# Editing an antibody Fv against a Bacillales SCP2 domain-containing protein

The target was an SCP2 domain-containing protein from Bacillales: MSEQVTNASLAEIKQYIEKELNENPAPIADVNVVYQFDLTGDEEDSFQLQLNGGQAKVVPTSETTADCTLVMSADSFRKFLTGKLSGTVAFMTGKLKIKGELAKAMKLEQILKQYNING

The starting Fv, with VH and VL each numbered sequentially: VH: EVQLVESGGGLVQPGGSLRLSCAASGFTFSKYFMNWVRQAPGKGLEWVGEIQAKDTGGTTHYAESVKGRFTISRDDSKNSLYLQMNSLKTEDTAVYYCARLGGYIIDDGGDDGYNMPWGQGTTVTVSS VL: DIVMTQTPLSLSVTPGQPASISCKSSQSLDPDNDYFSFNWVLQKPGQSPQRLIYEISNRASGVPDRFSGSGSGTDFTLKISRVEAEDVGVYYCMQIGIGTTFGQGTKLEIK

Backbone model:
Amino acid sequence: MSEQVTNASLAEIKQYIEKELNENPAPIADVNVVYQFDLTGDEEDSFQLQLNGGQAKVVPTSETTADCTLVMSADSFRKFLTGKLSGTVAFMTGKLKIKGELAKAMKLEQILKQYNING
Amino acid sequence: EVQLVESGGGLVQPGGSLRLSCAASGFTFSKYFMNWVRQAPGKGLEWVGEIQAKDTGGTTHYAESVKGRFTISRDDSKNSLYLQMNSLKTEDTAVYYCARLGGYIIDDGGDDGYNMPWGQGTTVTVSS
Amino acid sequence: DIVMTQTPLSLSVTPGQPASISCKSSQSLDPDNDYFSFNWVLQKPGQSPQRLIYEISNRASGVPDRFSGSGSGTDFTLKISRVEAEDVGVYYCMQIGIGTTFGQGTKLEIK
Repeated sequence: MSEQVTNASLAEIKQYIEKELNENPAPIADVNVVYQFDLTGDEEDSFQLQLNGGQAKVVPTSETTADCTLVMSADSFRKFLTGKLSGTVAFMTGKLKIKGELAKAMKLEQILKQYNING
Repeated sequence: EVQLVESGGGLVQPGGSLRLSCAASGFTFSKYFMNWVRQAPGKGLEWVGEIQAKDTGGTTHYAESVKGRFTISRDDSKNSLYLQMNSLKTEDTAVYYCARLGGYIIDDGGDDGYNMPWGQGTTVTVSS
Repeated sequence: DIVMTQTPLSLSVTPGQPASISCKSSQSLDPDNDYFSFNWVLQKPGQSPQRLIYEISNRASGVPDRFSGSGSGTDFTLKISRVEAEDVGVYYCMQIGIGTTFGQGTKLEIK
């Protein structure tokens, strides 16, 4: 799974995240948070992971105000998804910038650890 | 304007205890990790420890030279950082600074985290 | 534990001349590692420390462009293209990541 994310396009990663979270909804059952990812660098992108009552949607950023925005490079994003980048260390070093509450970013990290995304 | 003001320094005998305080203003204190750094007379800077934001569990980490003797705490309702120092040694004689060394929060009117605000320091002297 | 070693520990420079300070880390601080951040800090006489350079080569706000940082892996350098009287003080390299570590400091004086 981590090899799949590491080498995949952003479009493939978005589909994979949505599929995995919806197929195994227990970790997100009580989570109602709109996450936004603003990816920087060679793979610039902006999209939202919307979690609502055990359902996950990945949509382009345009319509919904996010509860937490994570700003990072696409490379850091892949590492974050696969557990190869500690959210706390990335925050301290500036590789992860947050708009909103840091607790929501840490919660997302904990949620992702419960899926095969981390291997 | 961001300000950090340390207090509580003084003269203490070896084996004694002392509690330092740091009052923060001008930024959303509760969102940041905070640090203690010290500087012995005529010496370089030495990191003492950190405490994380409540949002990440308020976890503390310490330099090996102070582990087991010093305890860092915070009170976000008072925008205050504390250092409890027990079993003090002459080697602990230093100016103690509270500092924000890293962490990047994007706020509408807040600090973007690139600055490294640092207090004026408070002096601890451990001597017989 | 990461150890940061600075050379030289003392530097005496004629105004207008360049200066260079080296910092070596005991472990790689490669920017692609994503576990560490490398910084340069200046403590002027009678003042609290201030950040000069963050993430190896980025100047902090208000830092003159005569200061530049470079490096990778375990070897990092701070250069001052033309030293001025206001540049006197003690320069520290600093890593942030798994705890925080300072180098021993380099005292810069005007000759």

Nothing here was measured at the bench; structures and binding effects alike were computed predictions.

## 1. VH G103P

Once VH G103P was made, the predicted interaction with the target was weakened. This CDR-H3 glycine had formed a backbone hydrogen bond with target M92, whereas proline only rested against target F91. Next door, VH Y104 lost its backbone bond to target I98, and VH I105 lost contact with that residue too. Proline has no amide hydrogen and restricts the backbone, so it probably distorted the loop. The starting design remained the running best.

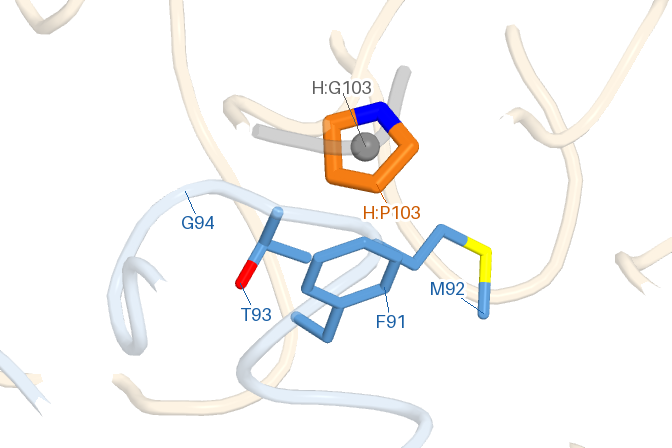
VH G103P, with the old residue in gray, the new one in orange and target F91, M92, T93 and G94 in blue. Only one of the repeated predictions is pictured each time, with dashes for its possible hydrogen bonds; the text counts only contacts that most of the models share.

## 2. VH F33D

After VH F33D, the binder was predicted to hold the target more loosely than the running best did. The CDR-H1 phenylalanine had covered target T88, F91 and M92, but aspartate reached only M92. VH T56 also traded target M106 for T88. A short, charged side chain was probably a poor partner for this largely hydrophobic patch, and the edit was dropped.

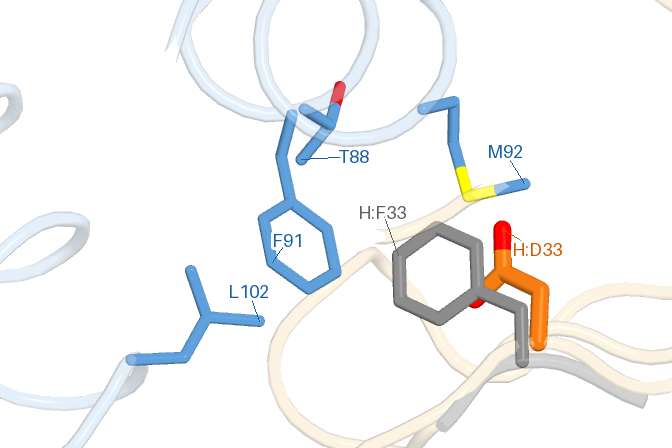
VH F33D beside target T88, F91, M92 and L102.

## 3. VH G102L

With VH G102L, modelled binding got worse. Glycine had only grazed target M92, while leucine lay against both M92 and T93, and VH D55 gained a hydrogen bond to the backbone of target A103. These added contacts did not explain the loss. The loop may have needed glycine's small size or flexibility, and glycine stayed.

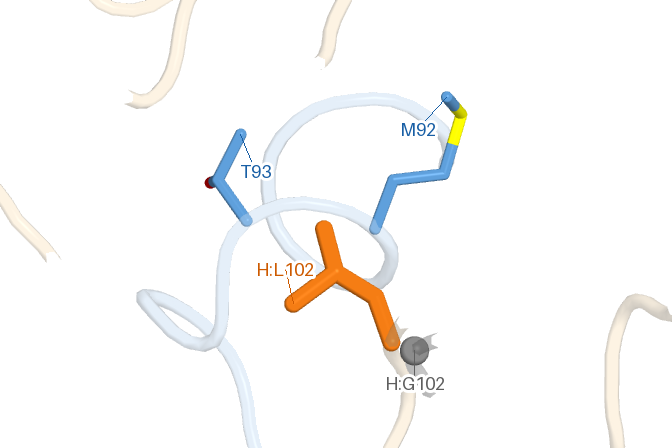
VH G102L beside target M92 and T93.

## 4. VL S37K

The complex with the VL S37K variant was predicted to be far weaker than that of the running best. Like the original CDR-L1 serine, lysine contacted target T93, but it also reached target K95, bringing like charges together. Repulsion was the likely cause, perhaps made worse by the extra bulk. The edit was discarded.

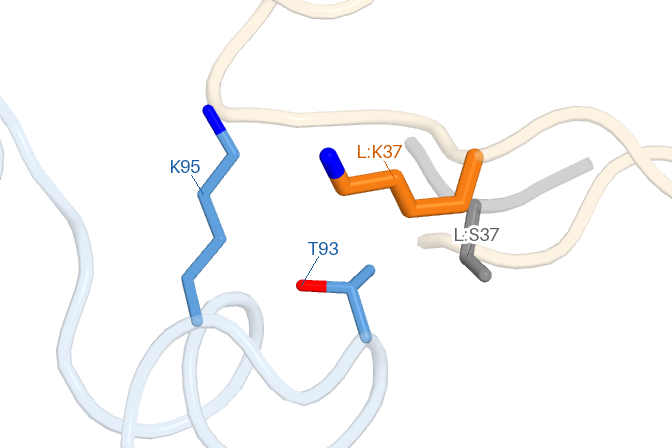
VL S37K beside target T93 and K95.

## 5. VH G103L / VL P31E

For VH G103L / VL P31E, predicted affinity went down. Leucine kept the backbone bond to target M92, added another to G94 and touched T93. However, VH Y104 moved from target K97 toward F91 and M92, losing its backbone bond to target I98, and VH I105 also left I98. VL position 31 made no lasting contact before or after, so the CDR-H3 shift was the likelier cause, though the edits were not separated. Neither was kept.

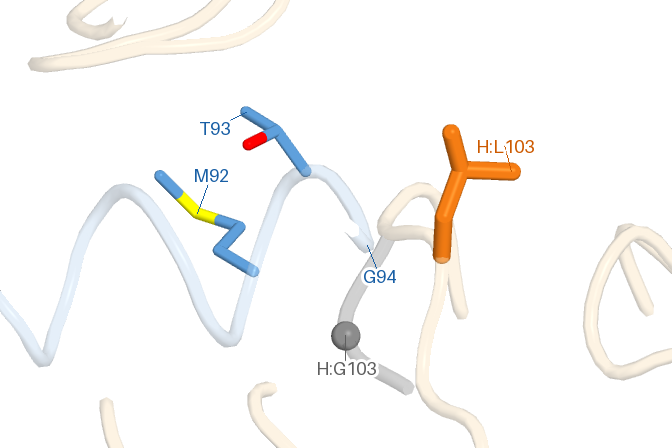
VH G103L near target M92, T93 and G94, with the old binder superimposed on the new pose.

## 6. VH I105E / VL I56V

Once VH I105E / VL I56V was introduced, the computed interaction was undermined. VH I105 had nestled against target F91 and I98; glutamate instead formed a salt bridge with target K97. Both VH Y104 and VH I106 lost their backbone bonds to target I98, while VL position 56 stayed out of steady contact. The new charge pair apparently could not replace the hydrophobic anchor and the backbone pairing around it. Both edits were dropped.

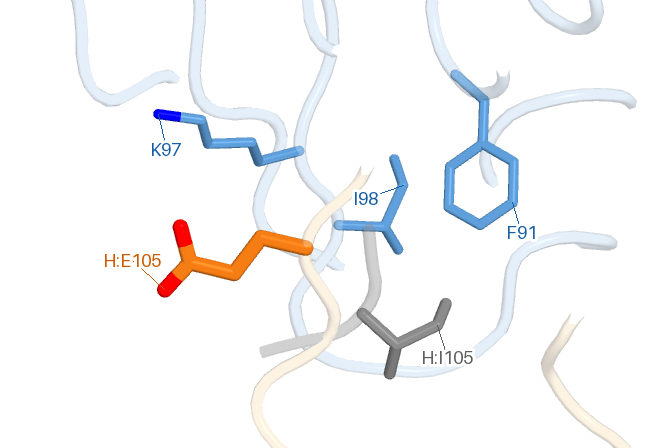
VH I105E beside target F91, K97 and I98.

## 7. VH G103W / VL F36H / VL S37L

After VH G103W / VL F36H / VL S37L, the binder's predicted grip was far looser than that of the running best. The original residues had engaged target M92, K95 and T93, respectively. The variant could not be placed reliably on the target, so there were no new contacts to interpret. Crowding by tryptophan was plausible, but no single edit could be blamed, and none was retained.

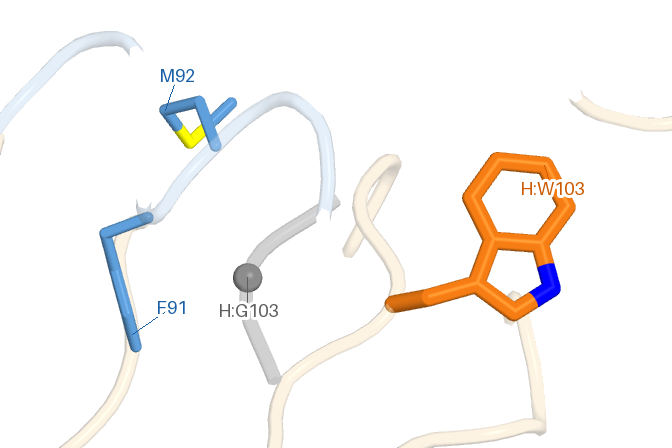
VH G103W near target F91 and M92, with the variant superimposed on the earlier design's pose.

## 8. VH G102P / VH Y104F

When it came to VH G102P / VH Y104F, predicted binding got much worse. VH G102 had sat lightly against target M92, and VH Y104 had contacted target K97 and bonded to the backbone of I98. The variant's binding position was too uncertain to read. Stiffening the loop with proline seemed a likelier cause than removing a hydroxyl, but that was an inference. The running best was unchanged.

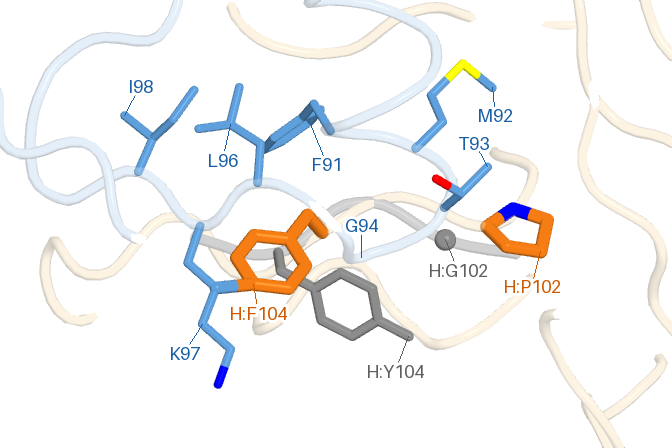
VH G102P / VH Y104F beside target residues including F91, M92, K97 and I98.

## 9. VH Y104E

The VH Y104E variant was predicted to bind about as tightly as the running best. Glutamate preserved the contact with target K97 and the backbone bond to target I98, and added a salt bridge to K97. Exposed charge pairs often gain little over their interactions with water, which may explain the tie. Tyrosine stayed in the running best.

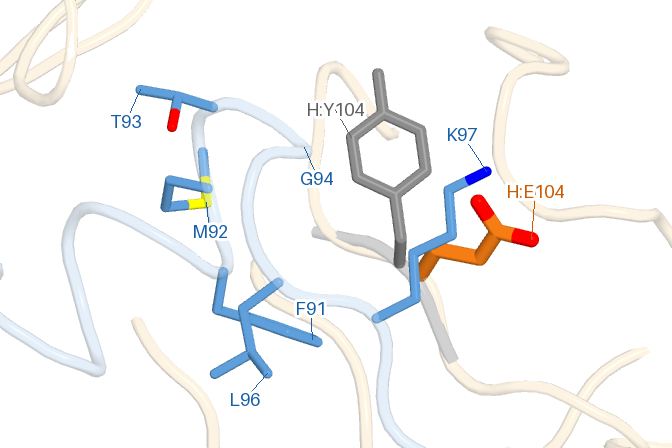
VH Y104E beside target residues including G94, L96 and K97.

## 10. VL Y35D

For VL Y35D, predicted affinity went up. The CDR-L1 tyrosine had leaned on target V89, whereas aspartate only brushed V89 and T93. The gains appeared on the other chain: VH D55 bonded to the backbone of target A103, VH T56 reached target T88, and VH D107 formed a salt bridge with target K99. Removing the bulky ring may have let the Fv settle differently. This variant became the running best.

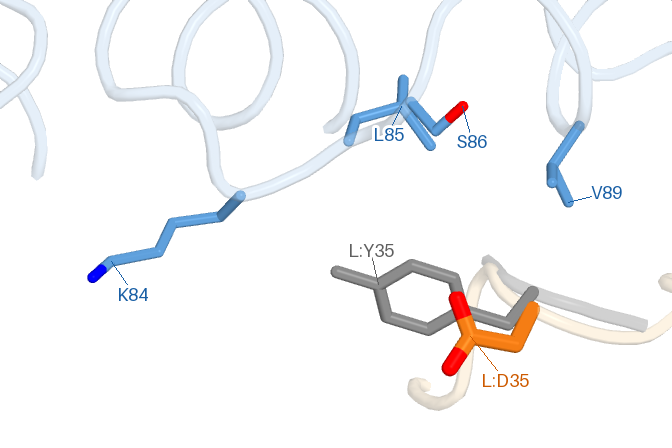
VL Y35D beside target K84, L85, S86 and V89.

## 11. VL D35S / VL I96M

Once VL D35S / VL I96M was made, the modelled interaction stayed about as strong as in the running best. Serine still skimmed target V89, and the CDR-L3 methionine added target T93 to the existing M92 contact. VH F33 gained target L102, but VH D55 lost that contact and its bond to target A103, and VH G103 lost a backbone bond that the running best made to target F91. Gains and losses may have cancelled, and neither edit was carried forward.

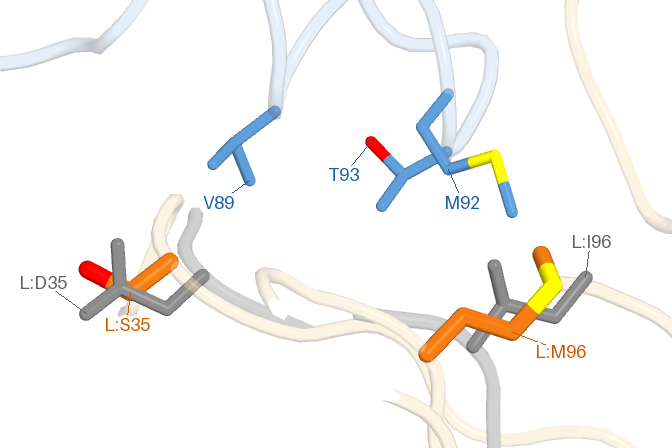
VL D35S / VL I96M beside target V89, M92 and T93.

## 12. VH Y104W / VL F36M

After VH Y104W / VL F36M, the binder was expected to hold the target more tightly than the running best did. Tryptophan kept tyrosine's contacts with target G94 and K97 and its backbone bond to I98. Methionine only grazed target T93 and K95, and the backbone bond to K95 passed from VL position 36 to VL P31. VH G103 lost its bond to target M92. These contacts did not clearly explain the gain or single out either edit. Both joined the running best.

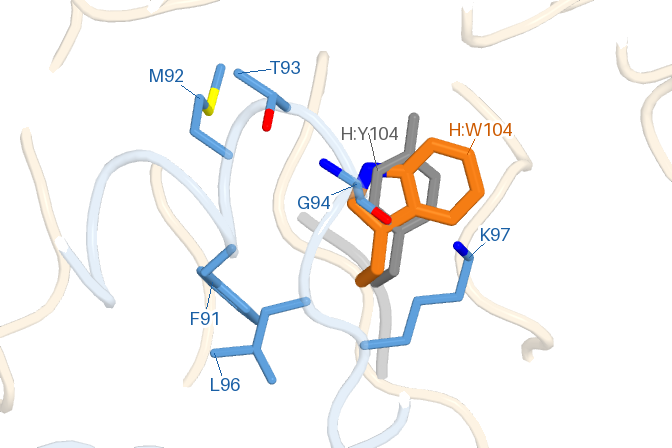
VH Y104W beside target residues including F91, G94 and K97.

## 13. VH L101K / VH I106Y / VL D32I

With VH L101K / VH I106Y / VL D32I, computed binding got worse. VH I106 had contacted target V71 and K97 and bonded to the backbone of I98, but tyrosine made no stable contact. VH W104 also lost target G94 and its bond to I98. VL position 32 lost its faint contact with target K79, and VL P31 its bond to target K95.

New contacts from VH K101 to target M92 and from VH F33 to target L102 did not compensate. A poorly fitting tyrosine may have peeled CDR-H3 away, although that edit was not tested alone. All three were dropped.

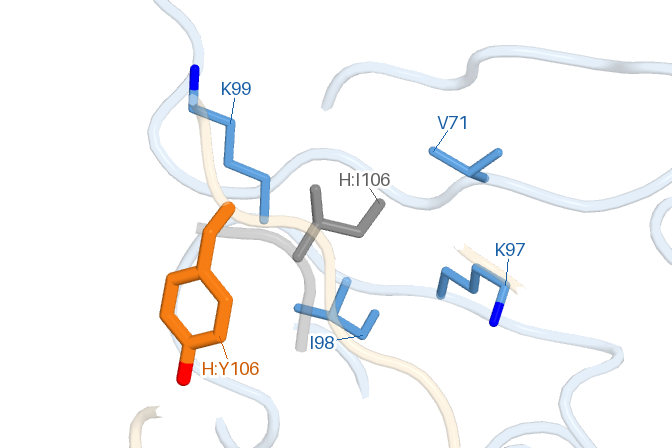
VH I106Y beside target V71, K97, I98 and K99.

## 14. VH T56V / VH W104N / VL D32S

The complex with the VH T56V / VH W104N / VL D32S variant was predicted to be tighter than that of the running best. In CDR-H2, valine kept threonine's contacts with target T88, L102 and M106 and added A103, plausibly because a methyl suited this greasy surface better than a hydroxyl. Asparagine gave up target G94 but retained K97 and the backbone bond to I98. At VL position 32, a glancing contact with target K79 became a hydrogen bond from the serine's backbone.

Elsewhere, VH F33 reached target L102 and VH Y114 bonded to target K97, while VH D55 lost target L102 and its bond to A103. The edits shared the credit and together entered the running best.

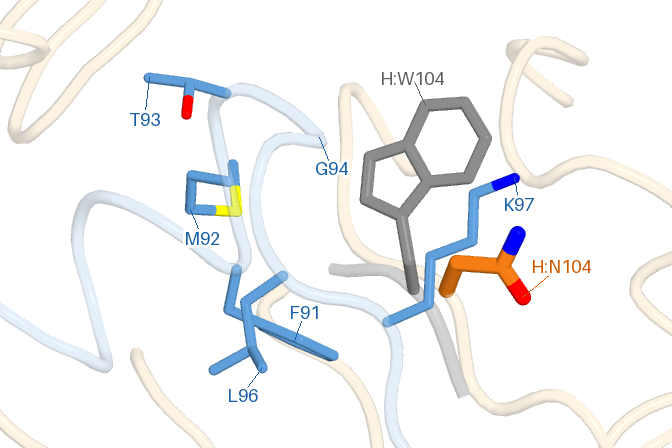
VH W104N beside target residues including G94, L96 and K97.

## 15. VH F33E / VH G103R

For VH F33E / VH G103R, predicted affinity fell sharply. VH F33 had covered target T88, F91, M92 and L102, and VH G103 had bonded to the backbone of target F91. No dependable bound arrangement emerged for the variant. The result fitted the earlier losses from charge at VH position 33 and from replacing VH G103, but the two effects could not be separated. Neither edit was kept.

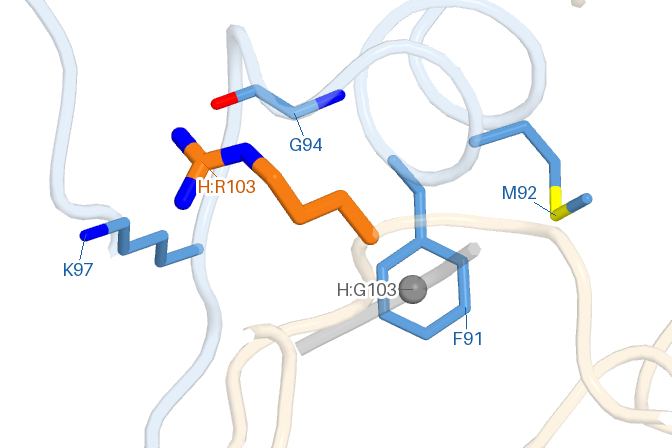
VH G103R near target F91, M92, G94 and K97, with the variant superimposed on the earlier design's pose.

## 16. VH D55A

Once VH D55A was made, the predicted interaction was preserved at about the level of the running best. Aspartate had rested against target A103, which alanine scarcely reached. The carboxylate therefore seemed to contribute little in this setting. The edit was not adopted.

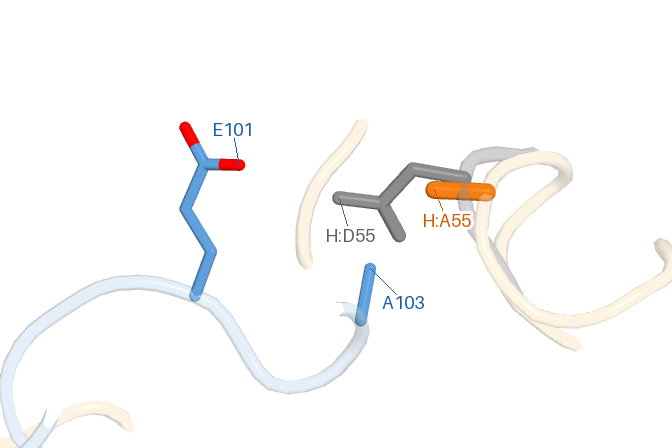
VH D55A beside target E101 and A103.

## The overall best and what the predictions favored

Variant 14 was the overall best, with a confidently modelled interface and far better predicted binding than the start. It carried VH T56V / VH Y104N / VL D32S / VL Y35D / VL F36M.

Its sequence was: VH: EVQLVESGGGLVQPGGSLRLSCAASGFTFSKYFMNWVRQAPGKGLEWVGEIQAKDVGGTTHYAESVKGRFTISRDDSKNSLYLQMNSLKTEDTAVYYCARLGGNIIDDGGDDGYNMPWGQGTTVTVSS VL: DIVMTQTPLSLSVTPGQPASISCKSSQSLDPSNDDMSFNWVLQKPGQSPQRLIYEISNRASGVPDRFSGSGSGTDFTLKISRVEAEDVGVYYCMQIGIGTTFGQGTKLEIK

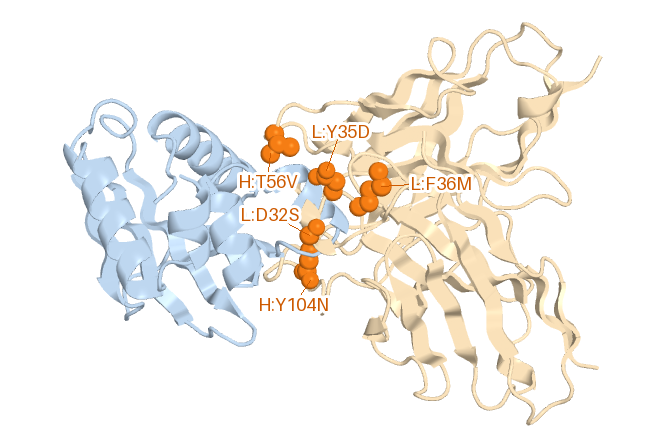
The whole final complex, with the target in pale blue, the binder in pale orange and side chains that differ from the start as orange spheres.

Above all, the predictions favored CDR-H3 pairing with the target strand around I98. VH positions 104 and 106 supplied the backbone bonds, and every variant seen to lose the one from position 104 fared worse. That position accepted tyrosine, glutamate, tryptophan or asparagine, suggesting that its backbone mattered most. Isoleucine was favored at VH positions 105 and 106, though replacements were only tried alongside other edits.

On the target's helical surface, the favored side chains were hydrophobic: VH F33 over target F91 and M92, VH V56 against target L102 and M106, and VL I96 on target M92. In CDR-L1, the best design used small polar or acidic residues, with VL S32 bonded to target K79, VL D34 paired with target K79 and K95, and VL S37 against target T93. At VL position 35, a small side chain did better than tyrosine.

The predictions argued against replacing VH G102 or VH G103, putting charge at VH positions 33 or 105, and placing a positive side chain near target K95. Extra contacts and salt bridges did not rescue variants that disturbed the backbone pairing with target I98.